Refining an antibody Fv against an anti-sigma factor antagonist from Desulfonatronum

Target, whose residues are named without a prefix: MEIKENSRREIVVFTLQGRLDGNEAQAFEERVLIKLDQGATKLVFDFHQLDYINSSGLRVLVMTYQRLQAANGRIAICGLKDYIQEIFDISGYNEIFAMYADCDAALRELQDK

Starting Fv, with heavy (H:) and light (L:) chains each numbered sequentially: VH: QVQLQQSDAELVKPGASVKISCKASGYTFTSDVFHWAKQKPEQGLEWIGYILTSSGNTKYNEKFKGKATLTADKSSSTAYMQLNSLTSEDSAVYFCKREDDEHWGQGTTLTVSS VL: DIQMTQSPASLSVSVGETVTITCRASENIFFLLAWYQQKQGKSPQLLVYALGILADGVPSRFSGSGSGTQYSLKINSLQSEDFGSYYCQHLLNVPQTFGGGTRLEIK

The two are predicted to dock like this:
């Protein structure tokens, strides 16, 4: 798994490639927690190169959502491949997370709010 | 095709310590997350904690802090759980589980008897 | 700590019946729940995770549902190999507690 981090104004963008499961999810969580502890309140998870996610990966998304909710911040997810989008739909996560077709759409929504 | 092989059943006296092992066998040296659970007869499962074999980082159920110590040997993909100051309340079957593929070990029965 | 209350504790049912097992969490667990089957003398085995995702090899007669604090496992058209114990587990935060279990017996 590769993780890229960028900041655009006040928005932290994480771009993941590969699988978000088990140990990879733990590593990603550590990276996200560092930014949250530094006071980041707007995060984008760009998943356009994400090939797989399991319960461990989904837990990181939920943890991030909860932390940002407590801080009046926001999370957006973008670029989901169709088969991963289906996992989110079956699991009910489309009702919790703001999801966008690509990173630019996600950034536009977070920058105004 | 990963299998989790736990160490053999233990019969020990109160006050002793025991170290239970959980070895993943397969062809890949991967970093793993191993979870541990306790099951007493006619009772449910209790989550004990987990360990990342890559870093040695752990998380524990507060109930088991001081009772259980999780360690790992990343070169052999083996997780260990040490249980200290044993009492009859520690008599149980202990399971390890690998997070990535949800495989459980076969269980290790611990009997603490005077 | 999040407490998981599982019901019923036991059931006696006939082959062909439909069974529903329920887990209630003390707080929202955001669909982060797994269901396990345990045969007597064996290790638990994953059935369902992340609400409705079946583990490999699990028959389609098993299904999970729920939201918020209330979750269910449904077994349609029960088969003789389905008897045993069933457990839910939340996967949200530490400790990842289990439900108390449901023992499913064939009548």
């Amino acid at each position: 798994m590769e993780i890229k981090e960028n900041s655009r104004r006040e928005i932290v963008v994480f771009t993941l490639q590969g699988r978000l499961d088990g140990n990879e999810a733990q590593a990603f969580e550590e990276r996200v927690l560092i930014k949250l502890d530094q006071g980041a309140t707007k995060l984008v998870f760009d998943f356009h190169q994400l090939d797989y996610i399991n319960s461990s990966g989904l837990r990181v998304l939920v943890m991030t959502y909860q932390r940002l909710q407590a801080a009046n911040g926001r999370i957006a997810i973008c670029g989901l491949k169709d088969y991963i989008q289906e996992i989110f739909d079956i699991s009910g996560y489309n009702e919790i997370f703001a999801m966008y077709a690509d990173c630019d759409a996600a950034l536009r929504e977070l920058q105004d709010k | 095709q990963v299998q989790l092989q736990q160490s053999d059943a233990e019969l020990v006296k109160p006050g002793a310590s025991v170290k239970i092992s959980c070895k993943a066998s397969g062809y890949t040296f991967t970093s793993d997350v191993f979870h541990w659970a306790k099951q007493k007869p006619e009772q449910g499962l209790e989550w004990i904690g987990y360990i990342l074999t890559s870093s040695g980082n752990t998380k524990y159920n507060e109930k088991f802090k001081g009772k259980a110590t999780l360690t790992a040997d990343k070169s052999s993909s083996t997780a260990y759980m040490q249980l200290n100051s044993l009492t009859s309340e520690d008599s149980a079957v202990y399971f390890c589980k690998r997070e990535d593929d949800e495989h459980w070990g076969q269980g290790t029965t611990l009997t603490v008897s005077s | 700590d999040i407490q998981m209350t599982q019901s019923p504790a036991s059931l006696s049912v006939s082959v062909g019946e439909t069974v529903t097992i329920t887990c209630r969490a003390s707080e929202n667990i955001f669909f982060l729940l797994a269901w396990y089957q345990q045969k007597q003398g064996k290790s638990p085995q994953l059935l369902v995770y992340a609400l409705g995702i079946l583990a490999d090899g699990v028959p389609s007669r098993f299904s999970g549902s729920g939201s918020g604090t209330q979750y269910s496992l449904k077994i349609n058209s029960l088969q003789s190999e389905d008897f045993g114990s069933y457990y839910c587990q939340h996967l949200l935060n530490v400790p990842q507690t289990f439900g108390g279990g449901t023992r499913l017996e064939i009548k």

All structures and binding outcomes here are computed predictions, not measurements.

1. L:F30I + L:L91R ranks worse than the starting design, which stays. In CDR-L1, L:Phe30 lies against Val62, Tyr65, Gln66 and Ile96. Isoleucine keeps the backbone hydrogen bond to Tyr93 but no longer reaches Tyr65 or Ile96. L:Arg91, like the leucine before it, only grazes Ser55 and Arg59. Either the lost packing or a positive charge near Arg59 could be the cost.

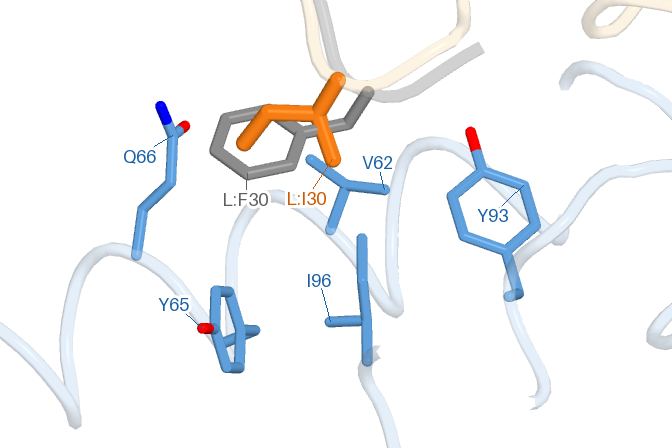
L:F30I beside Val62, Tyr65, Gln66, Tyr93 and Ile96, with the old side chain gray, the new one orange and target residues blue. In every panel, a dashed line is a polar contact in that particular model; some don't hold up in repeat predictions, and the text doesn't count them.

2. H:D100I + L:L32P ranks far worse and is dropped. The variant cannot be placed reliably on the target, so only the old contacts are informative. H:Asp100 hydrogen-bonds to the Gly22 backbone, which an isoleucine side chain cannot do. L:Leu32 nestles against Leu58, Arg59 and Val62, and proline could both shrink that contact and distort CDR-L1.

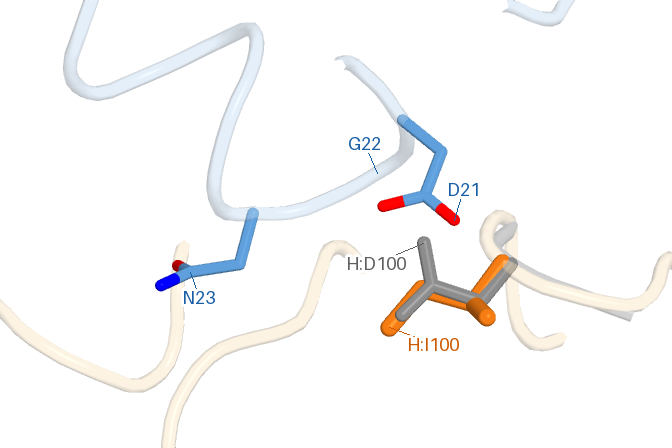
H:D100I, laid onto the earlier design's pose, near Asp21, Gly22 and Asn23.

3. H:S31R + H:Y50H leaves the ranking about level, so neither replacement is kept. H:Ser31 only brushes Asn23, whereas H:Arg31 bonds to it through the backbone but brings a positive charge close to Arg19. These effects may cancel. H:His50 gives up the tyrosine's already faint contact with Gln26.

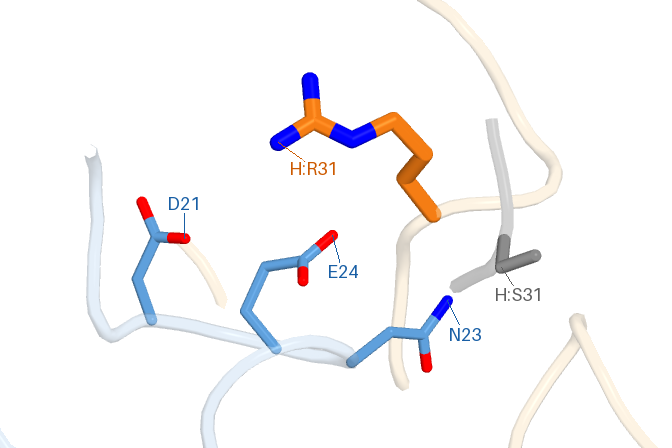
H:S31R with Asp21, Asn23 and Glu24.

4. H:E99Q + L:F31T is predicted to impair binding severely and is discarded. H:Glu99 in CDR-H3 hydrogen-bonds to Ser56, and the L:Phe31 ring covers Gly92, Tyr93 and Ile96. Glutamine removes a charge and threonine removes the ring. With no trustworthy model of the new complex, their effects cannot be separated.

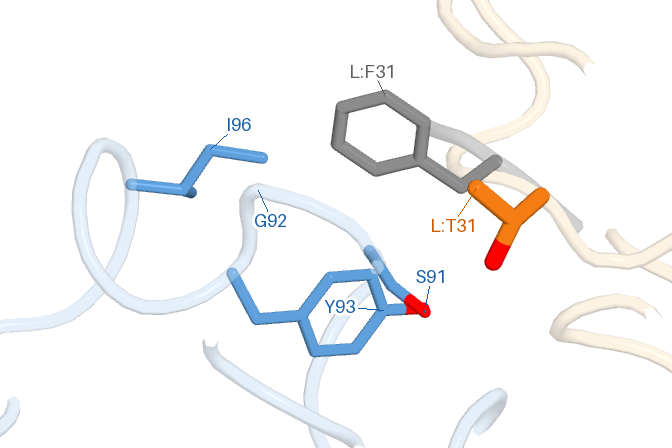
L:F31T with Ser91, Gly92, Tyr93 and Ile96.

5. H:L52I + H:D100Q ranks about the same, and the starting design remains the best design so far. In CDR-H2, isoleucine rests on Gln26 just as leucine does. H:Gln100 removes the negative charge near Asp21 and exchanges the hydrogen bond to Gly22 for one from its own backbone to Asn54. That H:Asp100 can be replaced here casts suspicion on the proline in trial 2, without proving it responsible.

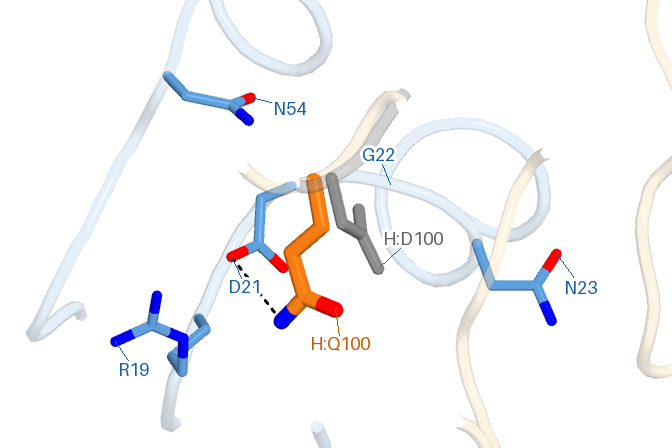
H:D100Q among Arg19, Asp21, Gly22, Asn23 and Asn54.

6. With H:Y50T + H:L52Y, predicted binding hardly changes, and the pair is set aside. H:Thr50 loses the light touch on Gln26, and H:Tyr52 leans on Asn23 where leucine leaned on Gln26. The backbone hydrogen bond from L:Ala50 to Ser91 also disappears. Extra bulk at H:52 seems merely to shift the contact between polar neighbors.

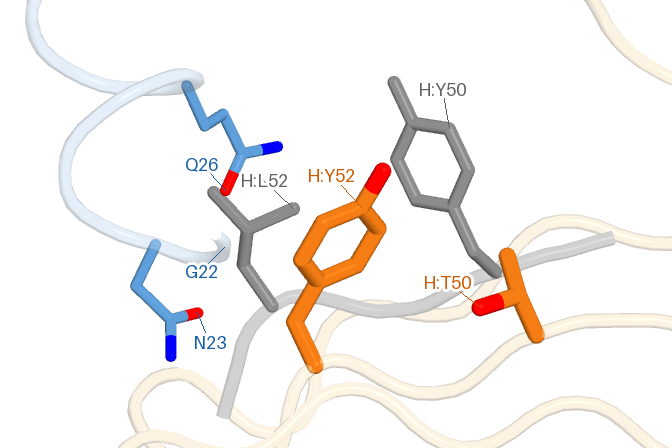
H:L52Y and H:Y50T with Gly22, Asn23 and Gln26.

7. H:D100T + L:G52P ranks neither better nor worse and is not carried forward. H:Thr100, like the earlier glutamine, bonds to Asn54 through its backbone. In CDR-L2, proline settles against Ile90 and Ser91, where glycine only skimmed Ile90. L:Leu51 trades packing on Ser91 for a backbone hydrogen bond, and the H:Asp32 backbone bonds to Asn23. New contacts evidently need not raise the ranking.

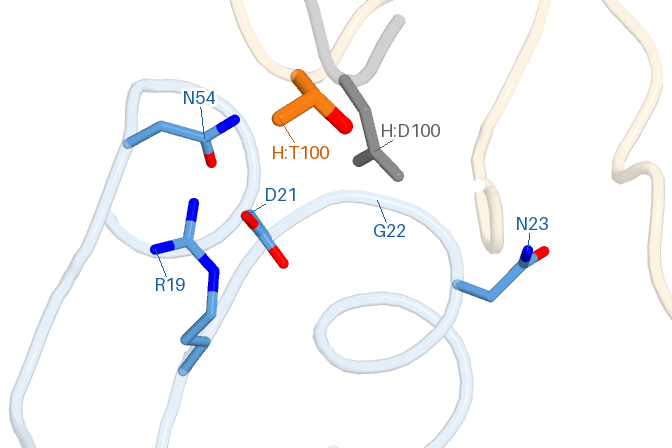
H:D100T among Arg19, Asp21, Gly22, Asn23 and Asn54.

8. H:L52N + H:E99D is predicted to improve binding and becomes the best design so far. Where leucine only rested on Gln26, H:Asn52 hydrogen-bonds to both Asn23 and Gln26, as suits an amide facing other amides. H:Asp99 keeps the bond to Ser56 with a shorter side chain. The backbones of H:Ser31, H:Asp32 and H:Val33 now bond to Asn23, although H:Ser54 stops doing so. A closer fit around Asn23 plausibly explains the gain, but either replacement could contribute.

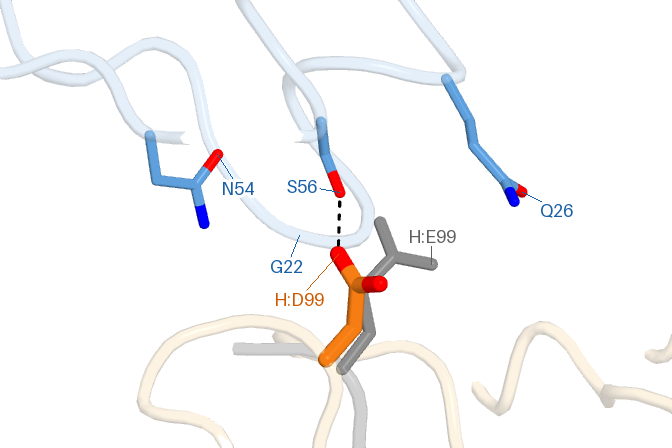
H:E99D with Gly22, Gln26, Asn54 and Ser56.

9. Made on this new design, H:T30Y + H:D99N ranks far worse and is rejected. H:Thr30 bonds to Asn23 through its backbone, while tyrosine finds no lasting contact. H:Asn99 holds Ser56 through its backbone instead of its side chain. H:Asp32, H:Val33 and H:Thr53 all lose their bonds to Asn23. As in trial 4, a large drop accompanies neutralizing H:99, which suggests that the acid matters, though a second replacement is present each time.

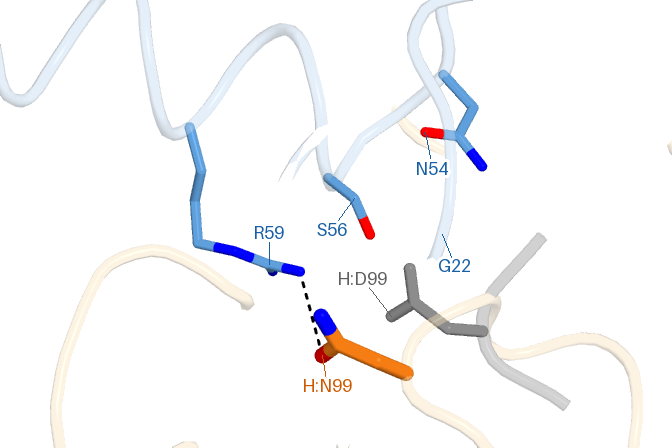
H:D99N with Gly22, Asn54, Ser56 and Arg59.

10. L:G52D + L:L92D is predicted to impair binding, so the trial 8 design stands. L:Asp52 is as marginal to Ile90 as glycine was. In CDR-L3, leucine skims Arg59, Val62 and Gln66, while L:Asp92 skims only Arg59 and forms no salt bridge. L:Ile53 and L:Leu91 gain packing on Ile90 and Ser55, respectively. The contacts do not clearly explain the drop, although unpaired charges near nonpolar surface may be unfavorable.

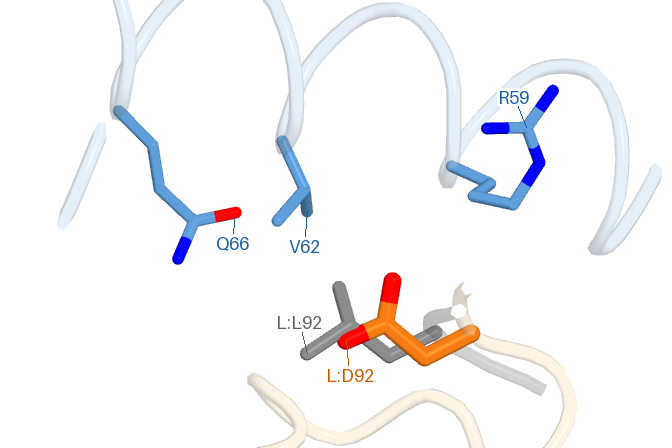
L:L92D with Arg59, Val62 and Gln66.

11. H:D100N + L:L32F ranks far worse, and both replacements are abandoned. H:Asp100 now only grazes Asn54, whereas asparagine bonds to it and to the Gly22 backbone. L:Phe32 keeps leucine's partners and adds Ser55 and Tyr93, and H:Asp99 gains a salt bridge to Arg59. However, L:Phe31 slips off Gly92 and Ile96, and the H:Asn52 bond moves to the Asn23 backbone. The larger ring may unsettle its neighbors, but the contacts hardly account for so large a fall.

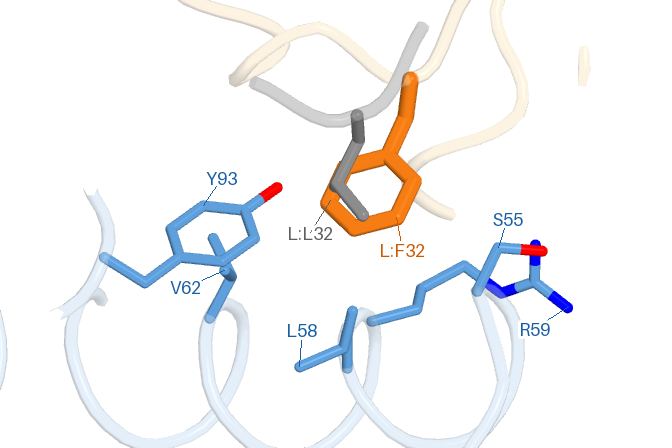
L:L32F with Ser55, Leu58, Arg59, Val62 and Tyr93.

12. For L:L32G + L:L92F, the prediction is greatly impaired binding, and the best design so far is unchanged. Glycine forfeits leucine's packing on Leu58, Arg59 and Val62 and only brushes Tyr93. L:Phe92 presses on Val62, which leucine merely skimmed. H:Asp99 picks up bonds to Gly22 and Asn54, while H:Val33 and H:Thr53 lose theirs to Asn23. Variants with proline, phenylalanine and glycine at L:32 all fare badly, suggesting a site that fits leucine closely.

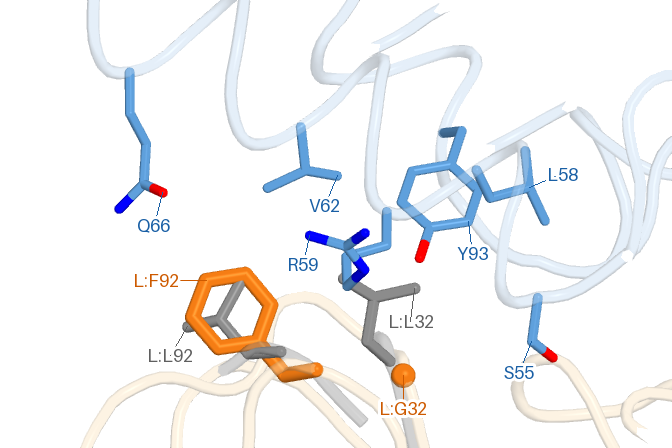
L:L32G and L:L92F with Ser55, Leu58, Arg59, Val62, Gln66 and Tyr93.

13. H:S31D + L:F31H ranks better and takes over as the best design so far. H:Asp31 keeps serine's backbone-to-backbone bond with Asn23 and adds no contact. L:His31 gives up packing on Ser91 and Ile96 but stays on Gly92 and Tyr93, and it hydrogen-bonds to the Ser91 backbone. L:Ile53 also reaches Ile90. Histidine offers a flat ring with polar nitrogens, an apt match for exposed backbone, though its contribution is not isolated.

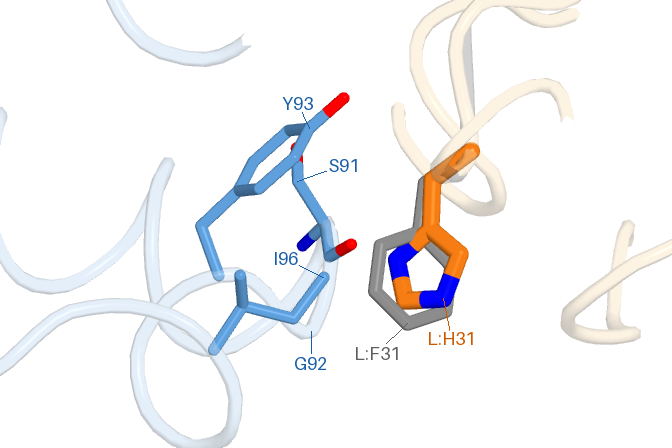
L:F31H with Ser91, Gly92, Tyr93 and Ile96.

14. L:I53V + L:V94Y ranks level with the trial 13 design, which is retained. The shorter valine keeps Ile90 but loses Ile87, while L:Tyr94 lies against Arg59 where valine had no stable partner. H:Val33 and H:Asp99 close in on Gly22, and H:Thr53 loses its bond to Asn23. Gains and losses appear to balance.

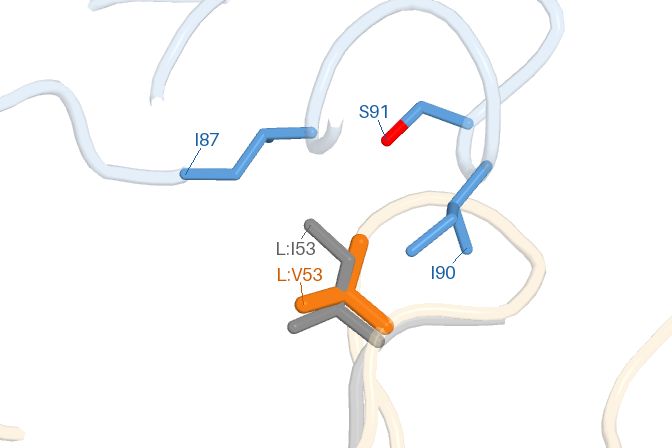
L:I53V with Ile87, Ile90 and Ser91.

15. L:F30D + L:H31K is predicted to impair binding and is not kept. L:Asp30 retains the Val62 contact and the backbone bond to Tyr93, touches Ile96 and hydrogen-bonds to Gln66, but puts a charge against nonpolar residues. L:Lys31 lies along Gly92, Tyr93 and Ile96 without histidine's bond to Ser91. Despite new contacts with Ser55 and Gln66 elsewhere, H:Asp31, H:Asp32 and H:Asn52 lose their bonds to Asn23, so the cost may extend across both chains.

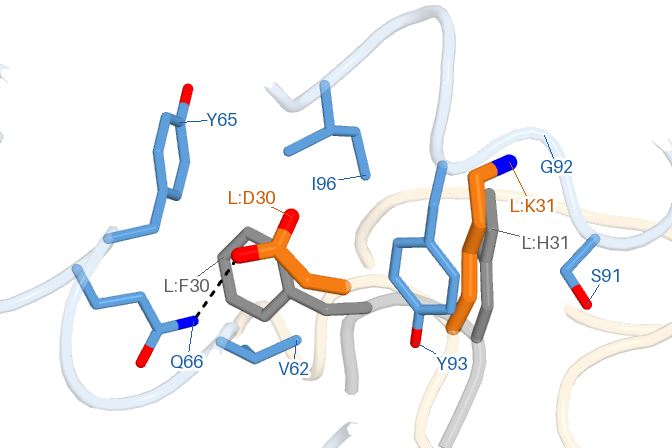
L:F30D and L:H31K with Val62, Tyr65, Gln66, Ser91, Gly92, Tyr93 and Ile96.

The best design overall comes from trial 13. It carries H:S31D + H:L52N + H:E99D + L:F31H, ranks far better than the start and has a confidently predicted interface.

Final sequence: VH: QVQLQQSDAELVKPGASVKISCKASGYTFTDDVFHWAKQKPEQGLEWIGYINTSSGNTKYNEKFKGKATLTADKSSSTAYMQLNSLTSEDSAVYFCKRDDDEHWGQGTTLTVSS VL: DIQMTQSPASLSVSVGETVTITCRASENIFHLLAWYQQKQGKSPQLLVYALGILADGVPSRFSGSGSGTQYSLKINSLQSEDFGSYYCQHLLNVPQTFGGGTRLEIK

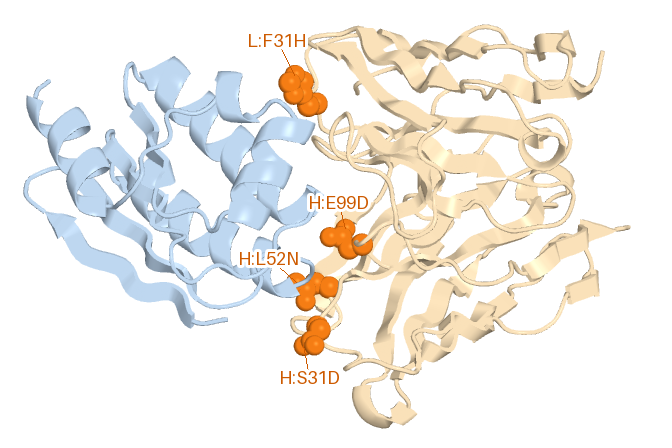
The final complex, with the target pale blue, the binder pale orange and side chains that differ from the start as orange spheres.

Because every trial pairs replacements, preferences at single positions are inferences. On the heavy chain, the predictions favor polar recognition of Asn23, which is held by the backbone of H:30 to H:33, by H:Thr53 and by a small amide at H:52 that also reaches Gln26. They favor an acid at H:99 facing Ser56, with aspartate in the best design. H:50 and H:100 appear more tolerant.

On the light chain, the predictions favor well-fitted packing: phenylalanine at L:30 against Val62 and Gln66, and leucine at L:32 against Leu58, Arg59 and Val62. At L:31 they favor a ring over Gly92 and Tyr93, ideally histidine, which can also bond to the Ser91 backbone. An aliphatic side chain at L:53 covers Ile90 and, as isoleucine, Ile87.

The predictions argue against resizing L:Leu32, neutralizing H:99, removing the rings at L:30 and L:31, or adding charges at L:52, L:91 and L:92. They also caution against gaining contacts elsewhere at the expense of the hydrogen bonds around Asn23.